Binder mutations against a bacterial PD-(D/E)XK nuclease superfamily protein

The target is a bacterial protein of the PD-(D/E)XK nuclease superfamily, with this sequence: MIQNEISYYEEFSKKFSQYLNTYLGDNYSVFYSCNKTLDFIIYDLEKQSGITIKEEGIYIPKLKVDIVFAIINPDKKVRLILIEAKYLNQLSLKDYSQLVGYLQVAKTIDLGLLLLIQKGMSSNKLSNDFQEIVRLKKLPMDWFIDMKKINEQYNFKTGIINYLPAGGIDWIDTADINGISSFEELAEILRM

Its site is a surface of helices and loops, met by a 63-residue, three-helix minibinder that starts as: MSDLEEDLAIFAKGYRLTEEFVEEHGPDVDKEKIYDYLIDAGKDTDDNGLFFFAASVWIYLHS

Computed backbone of the complex, before any changes:
């Protein structure tokens, strides 16, 4: 489990970098760091880029995360993308809620993506309860107190992506839960 | 136990841990200290995200 999932982080990250470079162009720099606590990830990204990312007084949780991308625009503005990866057949609401929880605490992160590293060939990439929430355009109130209100309070954006190993990266359309649904939308946000 | 019931139990645990921490350290405790406490409590588990979400809900309700 751990060995297989971690090896996919680098494979995915190289492919994701290629897509980002295609949509952003040569004036942007793309770096990533994997499988470390967020403080070490930020240090690693600073070493790779030569750009100061950590701001004084900003809380950086010592939380182990899967993948973080640093995107540096032509003006040297840095955007951080947290990507939480799951090596599963399907994503659940727990998986999405974990990402949201991290984004609420890690204020240095600008965007969050939930990544399904597809374990099987199933066409149903979201669990039944997740599909129901997307269909009803709601989150379960008993499990989460109105996630939409909390997301609006913290003003962050999320997206859900699928990676088929030895294949490609696809976006799972959840725009109804205030998400990012394509590389074009992601690139537009990163250019702002 | 269903996956949803397990997730709700983890959420409830995170909420309870937050309440207990605030009761022990006072209502003016820095939220970052709550987060550090939860990181330690969920160390080596899948629970930290749900713990953080529970803490965020607690903070929202008491802000």
């Amino acid at each position: 489990m751990i060995q297989n999932e971690i090896s996919y982080y680098e494979e995915f990250s190289k492919k994701f970098s290629q897509y980002l470079n295609t949509y952003l162009g040569d004036n942007y720099s793309v770096f990533y760091s994997c499988n470390k606590t967020l403080d070490f990830i930020i240090y690693d990204l600073e070493k790779q880029s030569g750009i100061t990312i950590k701001e004084e007084g900003i809380y950086i949780p010592k939380l182990k995360v899967d993948i973080v991308f640093a995107i540096i625009n032509p003006d040297k503005k840095v955007r951080l993308i947290l990507i939480e990866a799951k090596y599963l057949n399907q994503l659940s609401l727990k998986d999405y809620s974990q990402l949201v929880g991290y984004l609420q605490v890690a204020k240095t992160i600008d965007l969050g993506l939930l990544l399904l590293i597809q374990k099987g060939m199933s066409s149903n990439k979201l669990s039944n309860d997740f599909q129901e929430i997307v269909r009803l355009k709601k989150l379960p109130m008993d499990w989460f107190i109105d996630m939409k209100k909390i997301n609006e309070q913290y003003n962050f954006k999320t997206g859900i992506i699928n990676y088929l190993p030895a294949g490609g990266i696809d976006w799972i359309d959840t725009a109804d839960i205030n998400g990012i649904s394509s590389f074009e939308e992601l690139a537009e946000i990163l250019r702002m | 136990m269903s996956d949803l019931e397990e997730d709700l139990a983890i959420f409830a645990k995170g909420y309870r841990l937050t309440e207990e921490f605030v009761e022990e350290h006072g209502p003016d405790v820095d939220k970052e200290k709550i987060y550090d406490y939860l990181i330690d409590a969920g160390k080596d588990t899948d629970d930290n995200g749900l713990f953080f979400f529970a803490a965020s809900v607690w903070i929202y309700l008491h802000s």

Through the site runs a target helix bearing K94, S97, V100, G101, Y102, Q104 and V105. The target's Y59, P61 and L63 form one flank, and its W143, F144 and I145 form a hydrophobic patch on the other. Binder helix 3 lies against the central helix, helix 2 meets the target's Y59 loop, and helix 1 reaches its K94 and W143.

All structures here are predictions, and effects on binding are computed from them, not measured. Each candidate is made from and compared with the incumbent, the best design so far.

The first candidate carries S56→N in binder helix 3, where serine hydrogen-bonds to and rests against target Q104. The calculation favors it, and it becomes the incumbent. Asparagine keeps that hydrogen bond, while the distant binder D3 gains bonds to target S127 and D129. The longer amide may suit this polar spot, though the change at D3 could also contribute.

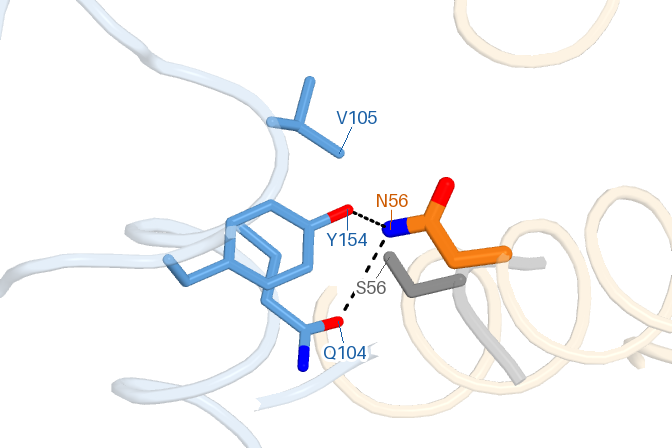
Binder S56→N beside target Q104, V105 and Y154, with the old side chain gray, the new one orange and target residues blue. Dashes in these pictures mark polar contacts in a single prediction; the text counts only contacts that most of the models share.

L8→V shortens a helix 1 leucine that has no consistent target contact in the incumbent. The calculation rates the two about equally, so leucine stays. Valine makes no lasting contact either, which probably explains the indifference.

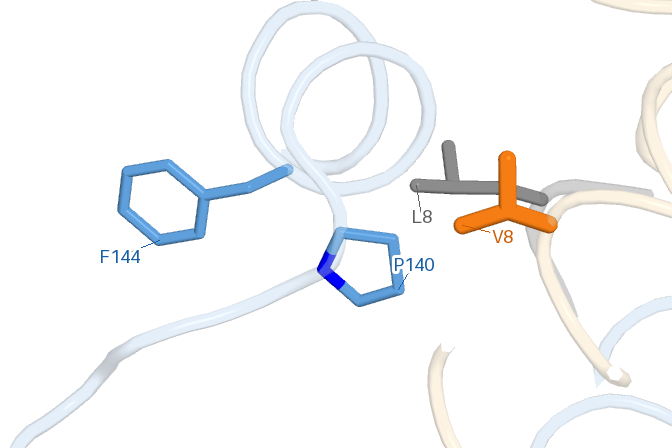
Binder L8→V with target P140 and F144.

Also in helix 1, L4→Y replaces a leucine lying against target W143. The result is essentially a tie, and the incumbent stands. Tyrosine still meets W143 and adds a backbone hydrogen bond to target D129, but its ring apparently offers no net advantage.

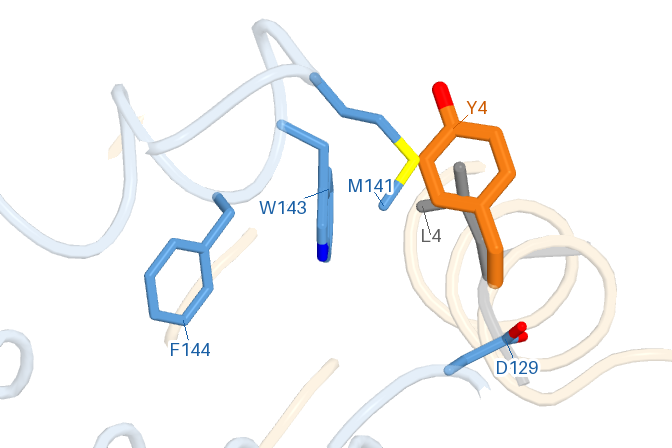
Binder L4→Y near target D129, M141, W143 and F144.

The next candidate pairs M1→K with I10→E. The binder's M1 has no regular partner, while its I10 leans on target K94. The pair is disfavored by the calculation and dropped. Neither new residue holds a target contact, and binder D3 loses its bonds to target S127 and D129, despite some added packing elsewhere. Glutamate forms no salt bridge with K94, so lost nonpolar contact with the lysine is a plausible cost, although the mutations are not separated.

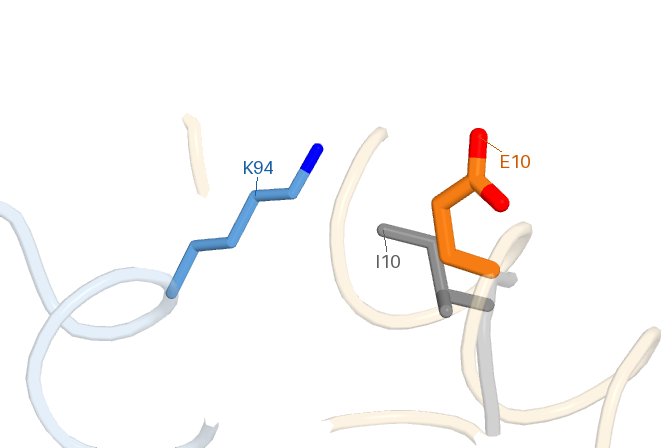
Binder I10→E next to target K94.

L4→V puts a smaller, branched residue in place of the leucine on target W143. It is neither favored nor disfavored, and leucine is retained. Valine touches both W143 and target D129, with a backbone hydrogen bond to the latter. The position seems tolerant of quite different hydrophobic shapes.

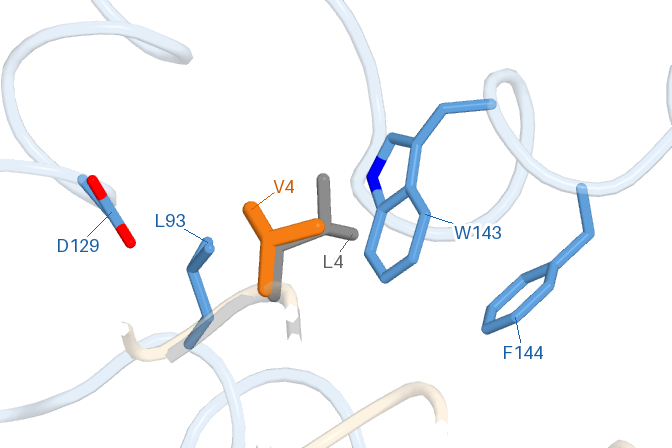
Binder L4→V among target L93, D129, W143 and F144.

With I10→W, the isoleucine against target K94 becomes a large aromatic. The calculation sees little difference, leaving the incumbent in place. Tryptophan preserves the K94 contact, while binder F53 gains packing and binder D3 loses a backbone hydrogen bond. Covering the lysine's hydrocarbon stem may be all this position needs to do.

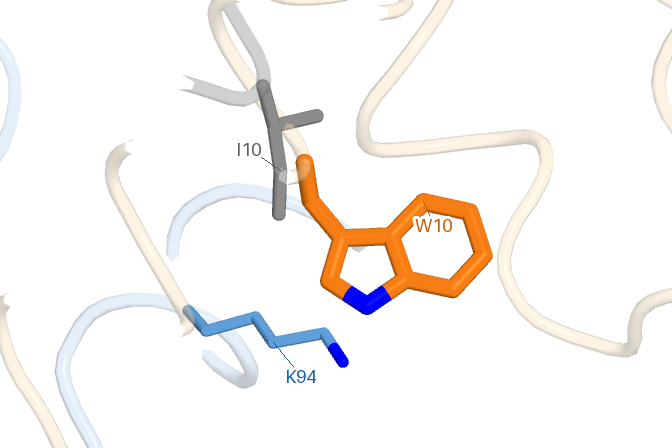
Binder I10→W with target K94.

D40→E and F53→I come together. D40, in binder helix 2, makes no sustained target contact, and F53, in helix 3, touches target M147. This candidate is strongly favored, and both mutations pass into the new incumbent. I53 keeps M147 and also settles against target S97, V100 and G101, whereas E40 remains unengaged. A compact branched side chain probably fits the central helix better than a rigid ring, though a contribution from E40 cannot be excluded.

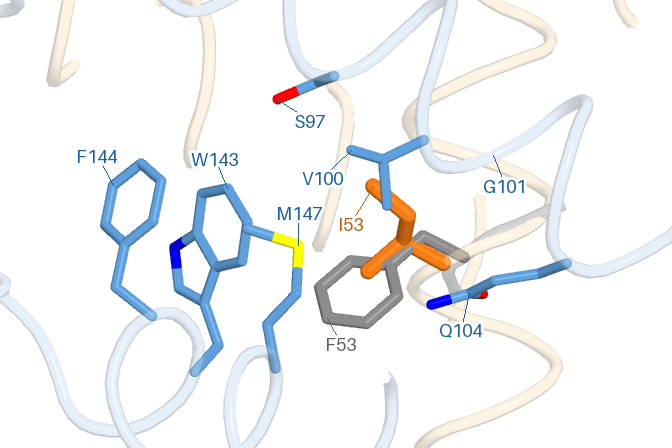
Binder F53→I with surrounding target residues, including S97, V100, G101 and M147.

Another pair is L8→F, at a binder position still without a stable contact, and E32→L, at a glutamate resting on target Y59. The calculation strongly disfavors the combination. It yields no reliable placement of the binder, so contacts cannot explain the loss or assign it to either mutation.

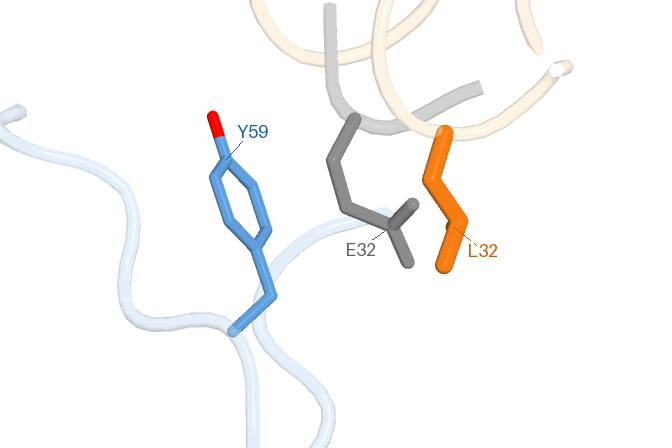
Binder E32→L by target Y59, with the variant laid onto the earlier design's pose.

I53→A trims the isoleucine that meets target S97, V100, G101 and M147. This is heavily disfavored, and the predicted binding mode becomes uncertain. A lone methyl group presumably cannot fill the space against the target helix. As a single mutation, it shows that the modelled interface depends on this side chain.

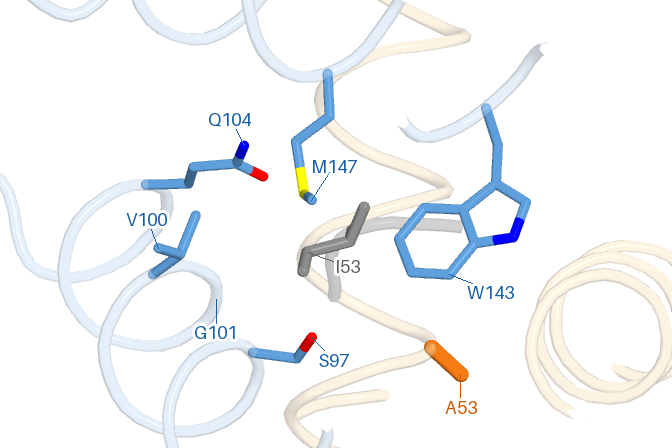
Binder I53→A, superimposed on the earlier design's pose, near target S97, V100, G101 and M147.

Next door, F52→A removes a ring that sits among target L63, G101, Y102 and V105. The calculation disfavors it by a wide margin and finds no dependable arrangement for the complex. Glycine leaves a hollow on a helix surface, and the phenylalanine likely covers the one at G101 while burying the hydrophobic residues around it.

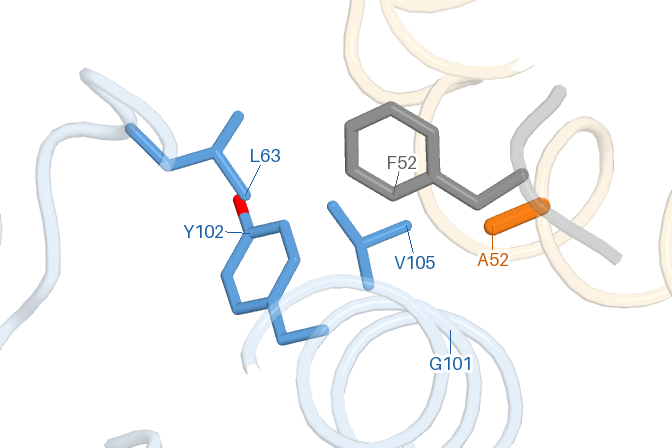
Binder F52→A with target L63, G101, Y102 and V105.

D7→K reverses the charge of a helix 1 aspartate lying against target K94. The candidate is strongly disfavored. The new lysine contacts target L93 and K94 and even forms a salt bridge with target D129. Placing a positive charge beside K94 may cost more than that bridge returns, so an added interaction need not mean better predicted binding.

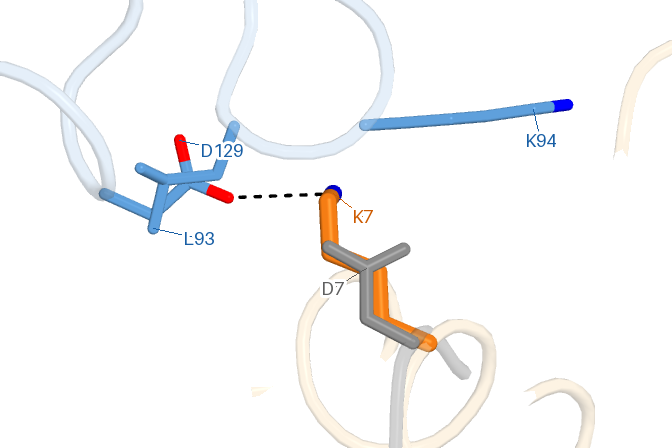
Binder D7→K near target L93, K94 and D129.

In helix 3, N56→L is combined with Y60→N. The incumbent's N56 hydrogen-bonds to target Q104 and Y154, and its Y60 rests on target I150. The calculation disfavors the change. Leucine touches Q104 but cannot make those bonds, and N60 only grazes target Q153. Binder V57 picks up target I145, while binder I53 loses target V100. Lost hydrogen bonding, lost aromatic packing or both could be responsible.

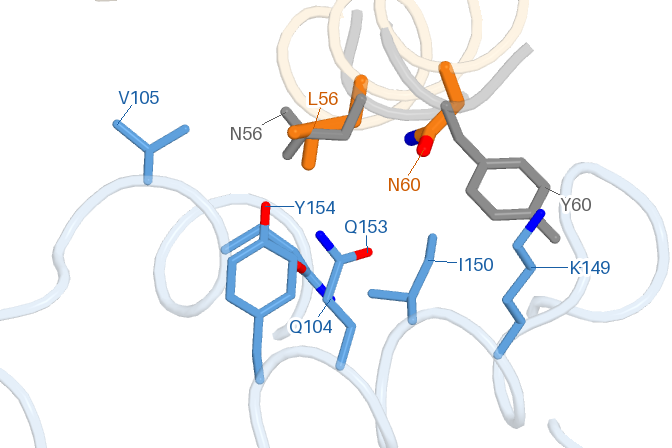
Binder N56→L and Y60→N with target Q104, I150, Q153, Y154 and their neighbors.

D36→L and F52→I alter an aspartate hydrogen-bonded to target Y59 and the ring over target G101. Together they are sharply disfavored, leaving no trustworthy model of the contacts. Leucine cannot supply the side-chain hydrogen bond, and isoleucine may not span the area phenylalanine covers. The latter would agree with F52→A, but neither cause is isolated here.

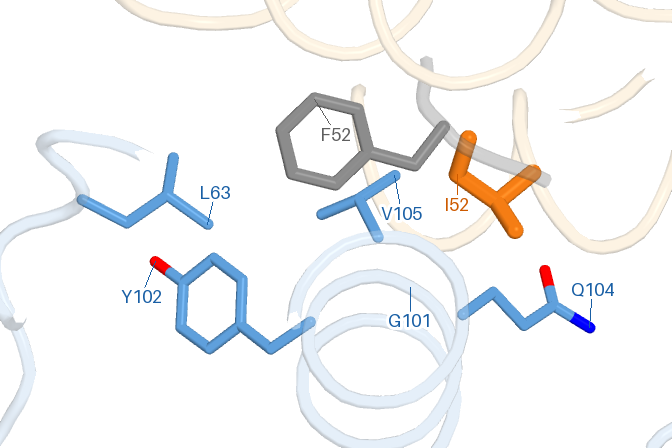
Binder F52→I amid target L63, G101, Y102, Q104 and V105.

I10→E appears again, now with E32→F, replacing the binder residues that lie on target K94 and Y59, respectively. This pair is disfavored by the calculation, and the incumbent holds. F32 maintains contact with Y59 but E10 scarcely reaches K94, while binder D3 gains contacts with target S92 and L93. Both candidates containing E10 fall behind, which casts suspicion on that glutamate without proving it responsible.

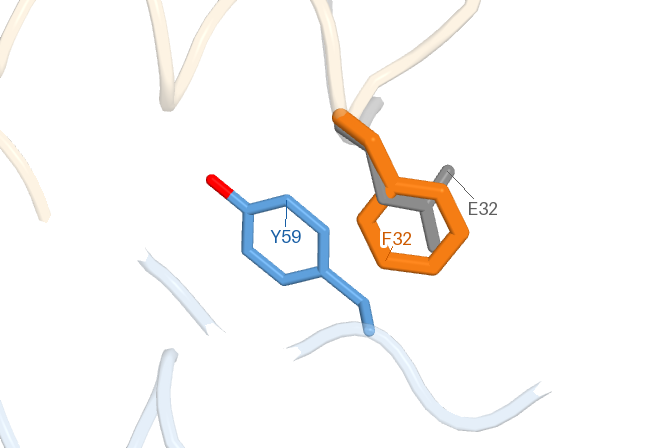
Binder E32→F beside target Y59.

L50→V shortens a helix 3 leucine that touches target S97. The calculation favors it, making this the incumbent. Valine lies against target F144 instead, and an aromatic ring is plausibly a better partner for it than serine was for leucine. Binder D3 also gains packing with target S92 and L93 and a hydrogen bond to the L93 backbone, but the same gains appear in the preceding, disfavored candidate and are weak evidence alone.

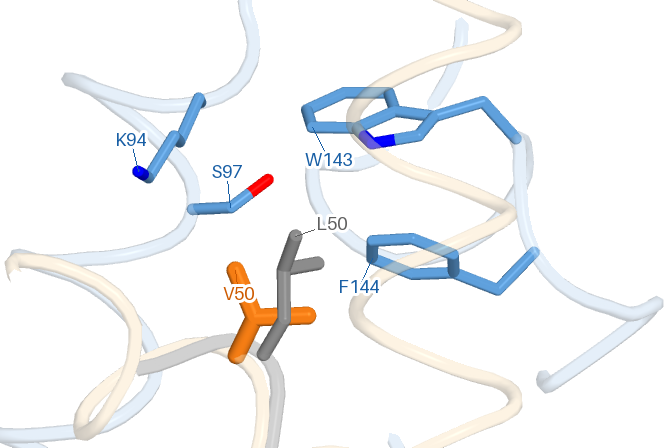
Binder L50→V with target K94, S97, W143 and F144.

The best design overall carries D40→E, L50→V, F53→I and S56→N. It has a confidently predicted interface and is strongly favored over the start. Its sequence is: MSDLEEDLAIFAKGYRLTEEFVEEHGPDVDKEKIYDYLIEAGKDTDDNGVFFIAANVWIYLHS

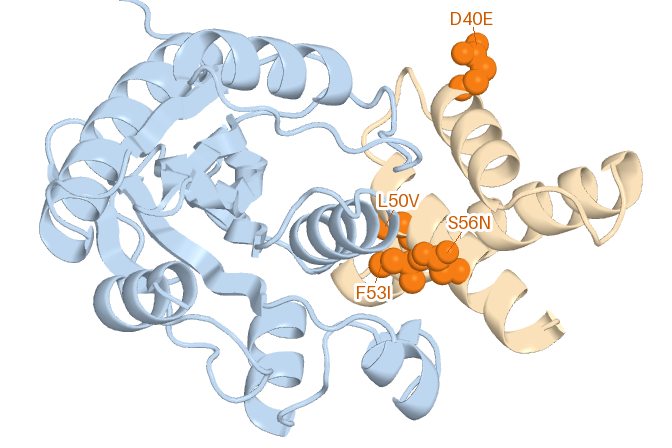
The whole final complex, with the target pale blue, the binder pale orange and side chains that differ from the start shown as orange spheres.

For this target, the predictions favor a closely fitted hydrophobic center on binder helix 3: phenylalanine at 52 over target G101 and its neighbors, isoleucine at 53 against target S97, V100 and G101, and valine at 50 toward target F144. Beside that center they favor asparagine at 56, bonding to target Q104 and Y154. Tyrosine at binder position 60, and the binder's E32 and D36 at target Y59, are reasonable to keep, though the evidence comes only from paired mutations.

On helix 1, the predictions prefer aspartate to lysine at 7 and accept isoleucine or tryptophan at 10, both facing target K94. Binder position 4 tolerates leucine, valine or tyrosine, and position 8 leucine or valine. The clearest things to avoid are alanine at 52 or 53 and a positive charge at 7. Less certainly, the calculation also argues against glutamate at 10 and against trading the polar residues at 32, 36 and 56 for hydrophobic ones.